Scientist: A tryptophan on one helix of our target, a LytTR family transcriptional regulator, touches both helices of a 72-residue minibinder.

The target is: MDEKTFLYTKQRATYIWKWINNEFKLLHLHCTMTRDIPLVGDFKIEDIHTCEKPDLRWYDYMLRVENERNTQRKHMTLKDNNGDIHYLLPAEILGVSISYRVATVYTASGNFFVHQTLNTIMDIFPNLMKVHKSWLVNPIYVRQVKRYQILLSNGLEVSIGKVDIMKPVNN

The starting binder is: ELSFSVSLDGDGSPEEQIVEVLIELVMAGLPELAEALEDDDDEDALDEAIESFQDRMIMAGNIYQDFEAIFQ

Folding the sequences together gives this model.
């Protein structure tokens, strides 16, 4: 099988492919991008993808592939505050917030409450990432990051700034 | 300047491999962001982490465009 290499002018990328079993396999990628070219200068707006309005085609594609992979994993369990047991695949959880010892688990199919710490939930779901003292996020659903805010793919806004620390009671 | 490099063991379809690459690229910026958010006294570190994530999203989009041109 022969290797192929591709180079691009806006971003320098080297891809090494090998033909194995009637398909191309990616073996290596090296990519560099400079800040001065893509974020400043004489770019057309439609040619630029920013963190505020990124080209989400790759992201939507990635989510479809990850959802297929997730259905092949083992379910984990969480017991909610009503005593009901939730069977969850790792990718079903988008994030977890905690306030006054009650954690809210956010899923695509709905939210529920558990009496667990964020650390205990991370032990059960090691794919989750702590981004704030009161928040876990599933990294594959992080769509955008702004000052003091993380936007998830379902539109959930994770408020992680000092303003949330100063809010009353339900924080 | 953002630099990213990855080696793969050849498992999965080309589509699955590209998804793995894009996930790794973007997720590599999140631990730095999480650390900067936990230490809210260091606004320079937070700004750098935000810029790194934004750059990774841009690079990911460009890699997807390369893949689309090759295979679609």

Colleague: These structures and binding effects are all predictions, so experiments might disagree. Each candidate is compared with the parent sequence, the best binder so far.

Scientist: Binder Q54 grazes target V145, and binder F71 rests against target W17 and F24. What's the likely effect of Q to E at position 54 with F to M at position 71?

Colleague: Likely no real change, so neither is kept. E54 forms a salt bridge with target R35, but M71 loses target F24, and binder E20 loses its bridge to target R69. Gains and losses may cancel.

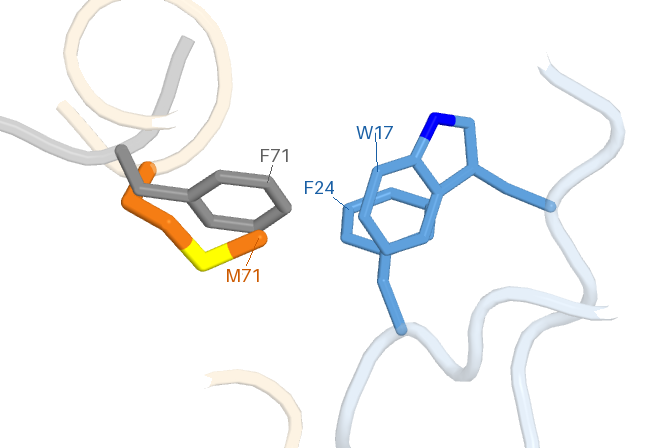
F to M at position 71, with the old side chain gray, the new one orange, and target W17 and F24 blue. Here and below, any dashes link polar atoms that lie close in one sampled model; the text follows the consensus of the predictions, so the two can differ.

Scientist: Binder M57 touches target P54 and W58, while binder Y64 lies against target R57, W58 and Y61. Is binding worse with M to R at position 57 and Y to I at position 64?

Colleague: Yes, it is predicted to be far worse, and both are dropped. The arginine hydrogen-bonds to target Y59 and the R143 backbone but leaves W58, while the isoleucine retains only W58. Lost packing around these aromatic residues may be responsible, through either substitution.

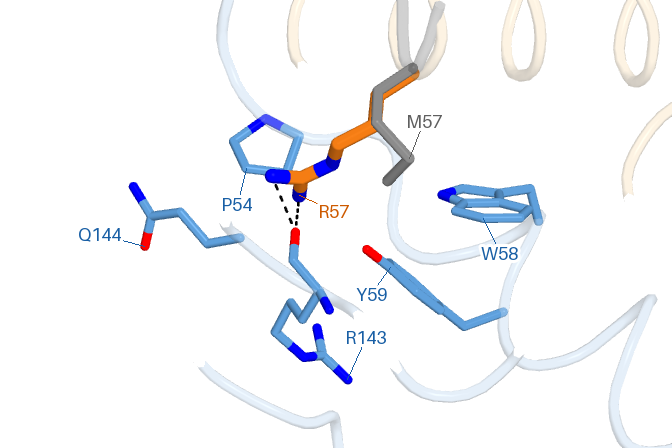
M to R at position 57, with target P54, W58, Y59 and R143.

Scientist: If the parent sequence acquires just Y to F at position 64, on that same patch, which way would binding move?

Colleague: Probably nowhere, so tyrosine stays. Phenylalanine keeps the same neighbors, suggesting the hydroxyl is dispensable.

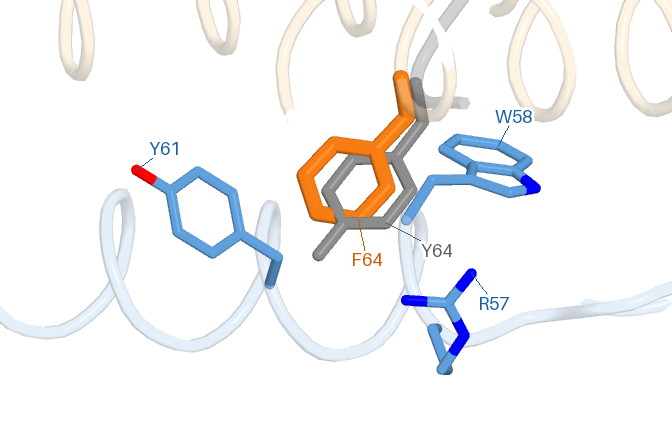
Y to F at position 64, with target R57, W58 and Y61.

Scientist: Binder L30 nestles against target M129 and P139, and binder E43 pairs with target R147. Does L to N at position 30 with E to P at position 43 help or hurt?

Colleague: It hurts predicted binding badly, and both are discarded. No reliable bound arrangement emerges. Asparagine may suit that greasy patch poorly, while proline removes a charge and could disturb the second helix.

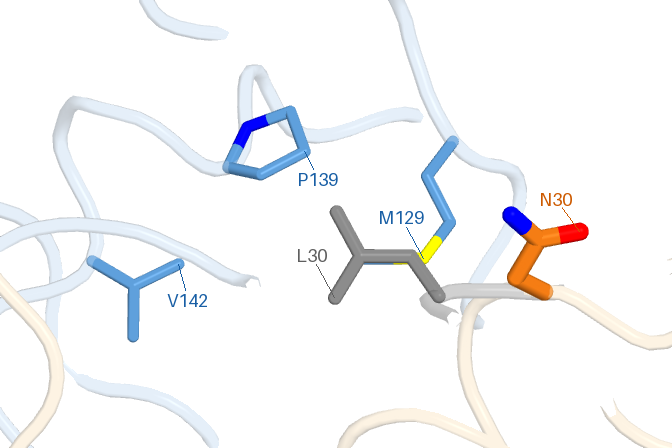
L to N at position 30, with target M129, P139 and V142.

Scientist: Binder E20 bridges to target R69 but sits near the target's negative E66. Does binding get worse or better with E to A at position 20?

Colleague: Most likely neither, so glutamate remains. Alanine makes no lasting contact, perhaps giving up attraction and repulsion in similar measure.

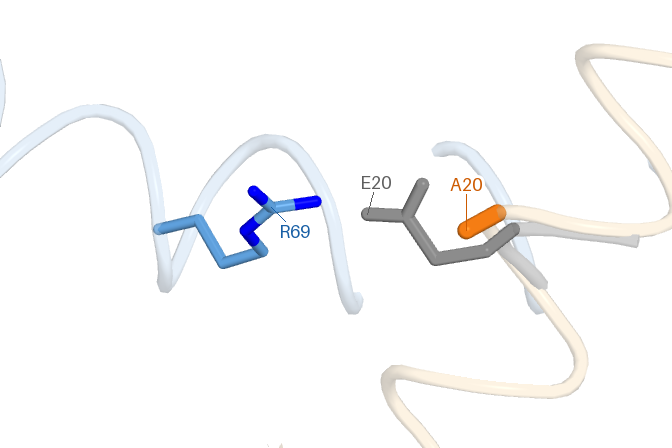
E to A at position 20, with target R69.

Scientist: Binder Q17 touches target K25 and L26, hydrogen-bonding to the latter's backbone. Does Q to A at position 17 make a weaker or stronger partner?

Colleague: Neither, by prediction, and the parent sequence stands. Alanine only brushes target L26, so that hydrogen bond seems to add little.

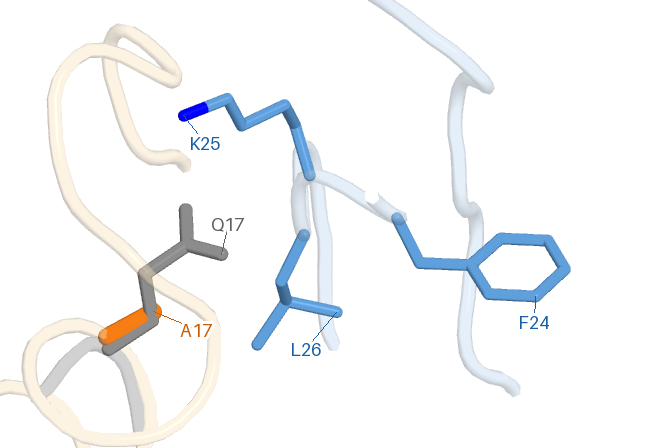
Q to A at position 17, with target F24, K25 and L26.

Scientist: On the binder's strand, L8 touches target L26 and pairs backbones with L27. Binder I18 skims target W17 and L26. What's the likely effect of L to I at position 8 with I to E at position 18?

Colleague: Likely a large loss, so neither survives. The binder's placement becomes too uncertain for contacts to explain it. Branching near the backbone might fit poorly, or the new charge might destabilize the first helix.

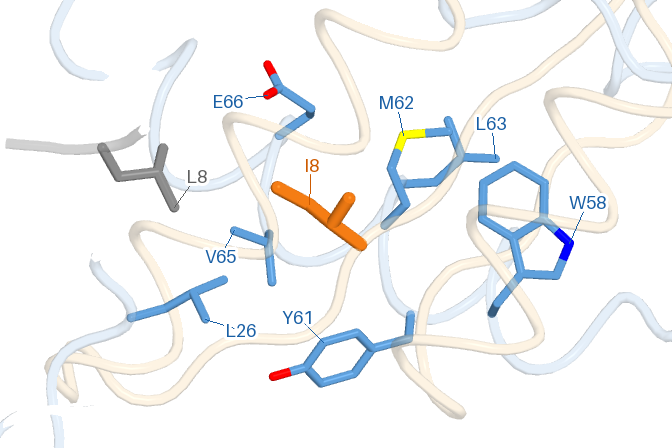
L to I at position 8, overlaid on the parent's pose, with target L26, W58, Y61 and M62.

Scientist: Binder V21 grazes target L26 and L29, and binder I50 meets target V145 and R147. Is the candidate with V to E at position 21 and I to V at position 50 worse?

Colleague: Yes, far worse in the predictions, and it is set aside. There is no trustworthy pose to read. A charge near leucines could be costly, as could shortening residue 50.

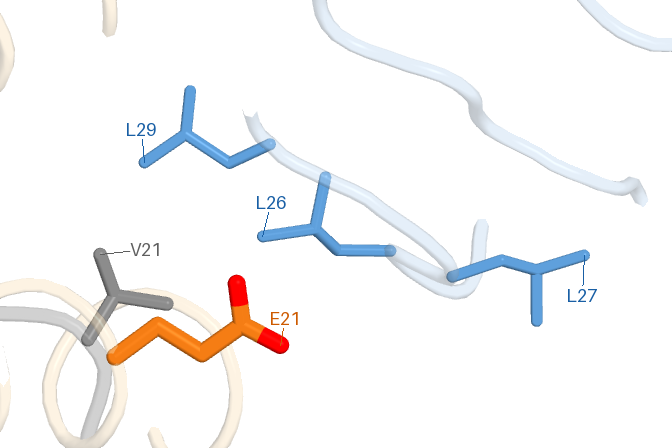
V to E at position 21, overlaid on the parent's pose, with target L26, L27 and L29.

Scientist: Binder V26, in the first helix, touches target W58. With V to I at position 26, which direction would binding move?

Colleague: Upward, most likely, and this becomes the parent sequence. Isoleucine keeps target W58 and also reaches M62 and P139, so its extra carbon probably fills a hydrophobic gap.

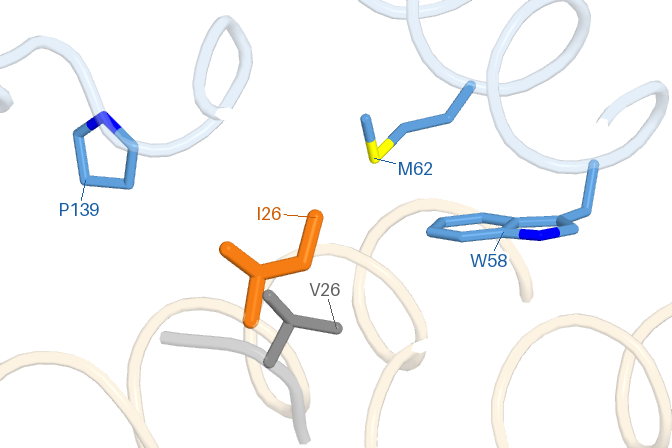
V to I at position 26, with target W58, M62 and P139.

Scientist: Binder I63 now touches target L29, and binder Y64 still covers target R57, W58 and Y61. Does I to V at position 63 with Y to F at position 64 help or hurt?

Colleague: It helps predicted binding, and both carry forward. Each keeps its neighbors, so the local contacts don't explain the gain. Phenylalanine alone is neutral in the starting binder, hinting at valine or the combination.

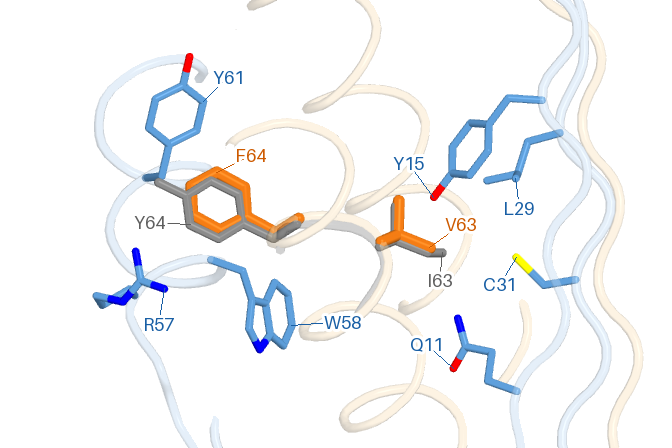
I to V at position 63 and Y to F at position 64, with target L29, R57, W58 and Y61.

Scientist: Binder E1 skims target T32, M33 and T34, and binder F53 sits against target V142 and V145. Is binding worse or better with E to D at position 1 and F to M at position 53?

Colleague: Most likely neither, so they aren't adopted. Aspartate settles against target T34, and methionine keeps V145 but loses V142, possibly an even trade.

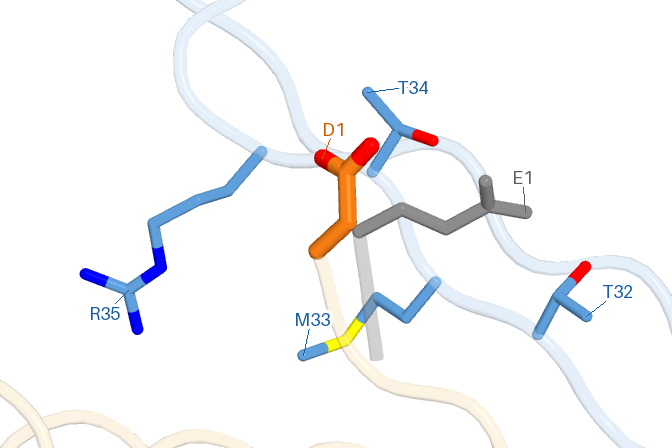
E to D at position 1, with target T32, M33 and T34.

Scientist: Binder L22 contacts target W58 and M62, and binder M27 contacts target M129 and P139. Does L to F at position 22 with M to R at position 27 make a weaker or stronger partner?

Colleague: Stronger, the predictions suggest, giving a new parent sequence. Those contacts persist, and arginine adds a hydrogen bond to the target's N127 backbone. That bond, a snugger fit from the ring, or both could account for it.

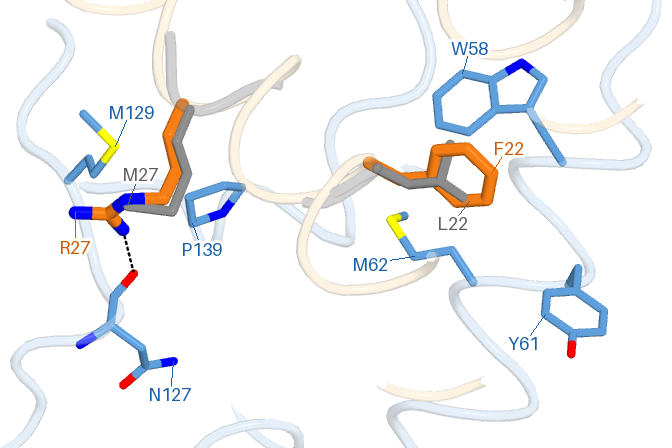
L to F at position 22 and M to R at position 27, with target W58, M62, N127, M129 and P139.

Scientist: Binder L2 pairs backbones with target M33, and binder F22 lies on target W58 and M62. What's the likely effect of L to F at position 2 with F to E at position 22?

Colleague: Likely a loss, so both are dropped. F2 adds packing against target M33, but E22 loses target M62. A carboxylate on that hydrophobic patch is the likelier cause, though it isn't tested alone.

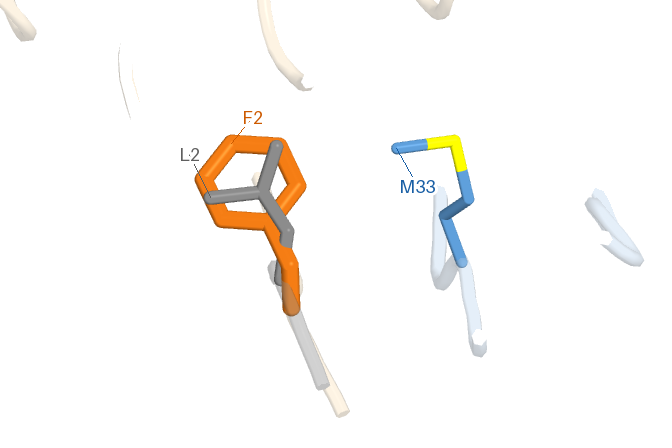
L to F at position 2, with target M33.

Scientist: Binder V63 touches target Y15 and L29, and binder F71 touches target W17 and F24. Is binding worse with V to L at position 63 and F to Y at position 71?

Colleague: No, it is predicted to be equivalent, and the parent sequence stays. Leucine loses target Y15, and tyrosine only grazes W17 and F24, suggesting some slack here.

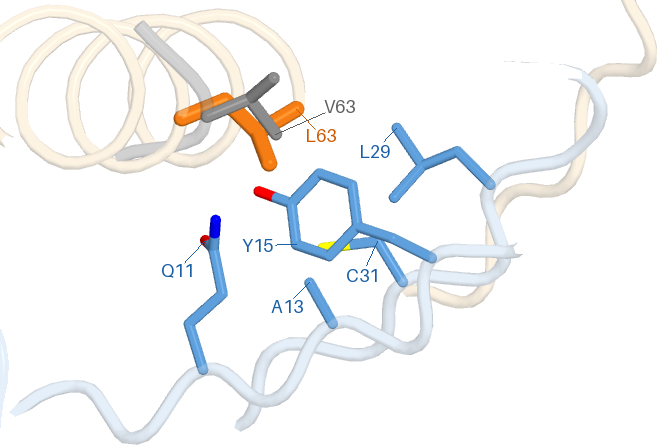
V to L at position 63, with target Y15, L29 and C31.

Scientist: Binder S7 hydrogen-bonds to target H28. With S to H at position 7, where would binding move?

Colleague: Probably nowhere, so serine remains. Histidine keeps the bond and leans against target H28, contact that seems to add little.

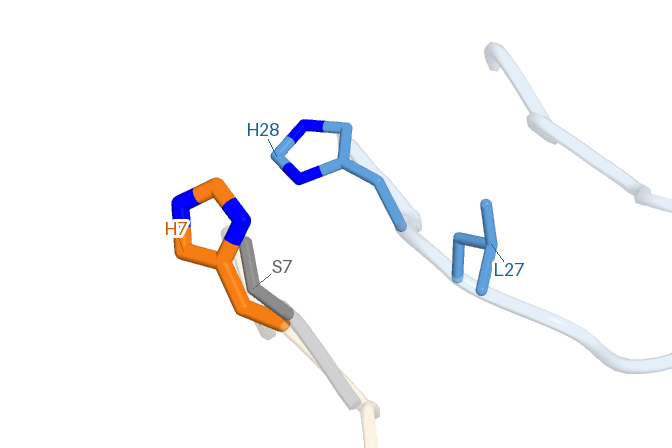
S to H at position 7, with target L27 and H28.

Scientist: Binder F64 rests on target R57, W58 and Y61. Does F to Y at position 64 help or hurt?

Colleague: Neither, as modelled, so phenylalanine stays. The contacts hold, and either ring seems to serve, which points further toward binder V63 for the earlier gain.

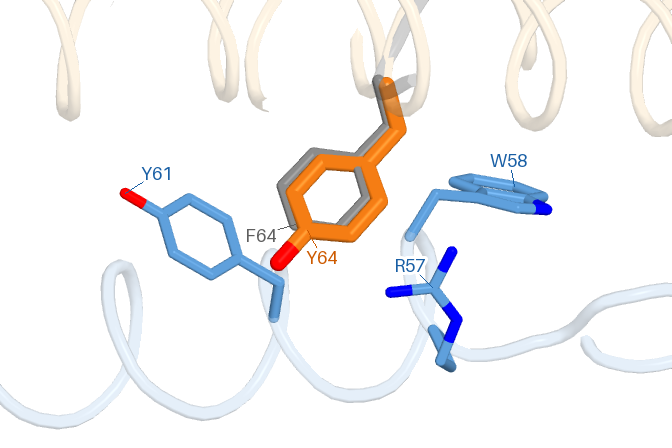
F to Y at position 64, with target R57, W58 and Y61.

Scientist: Binder E1 still skims target T32, M33 and T34. Does binding get worse or better with only E to D at position 1?

Colleague: Most likely neither, and glutamate is retained. Aspartate merely brushes target M33, T34 and R35, as might be expected of a loose chain end.

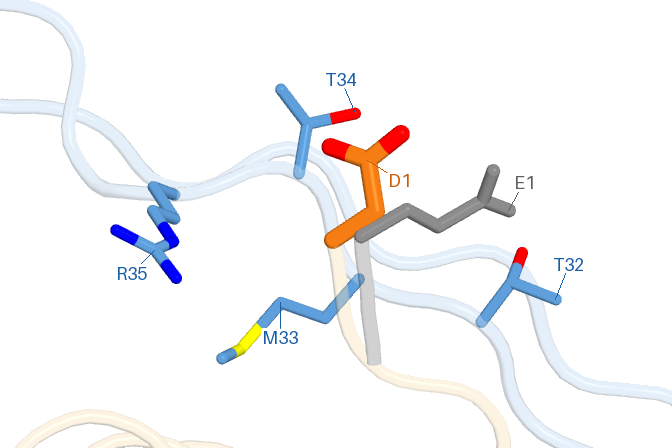
E to D at position 1, with target T32, M33, T34 and R35.

Scientist: Which candidate is best overall?

Colleague: The one carrying F22, I26, R27, V63 and F64, which is predicted to bind far better than the start.

Its sequence is: ELSFSVSLDGDGSPEEQIVEVFIELIRAGLPELAEALEDDDDEDALDEAIESFQDRMIMAGNVFQDFEAIFQ

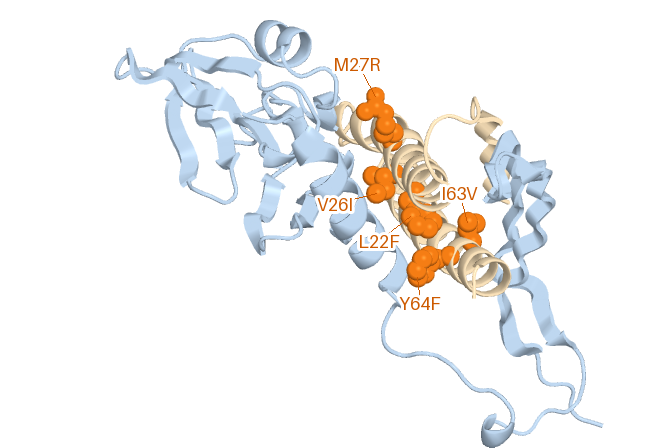
The final complex, with the target pale blue, the binder pale orange and the substituted side chains as orange spheres.

Scientist: What does this target want from a binder?

Colleague: The predictions favor a strand paired with the target's backbone from L27 to M33, and hydrophobic cover over target W58, M62 and P139. On the binder, that means isoleucine at 26 and an aromatic ring at 64. Phenylalanine at 22 and arginine at 27 are favored as a pair. Valine suits 63, though leucine is tolerated alongside tyrosine at 71. Positions 1, 7, 17 and 20 accept the substitutions tried.

The predictions also favor keeping binder L8, E43, I50 and M57, and avoiding polar or charged replacements for the hydrophobic residues at 18, 21, 22 and 30. Those cautions all come from paired substitutions, so each position's share remains uncertain.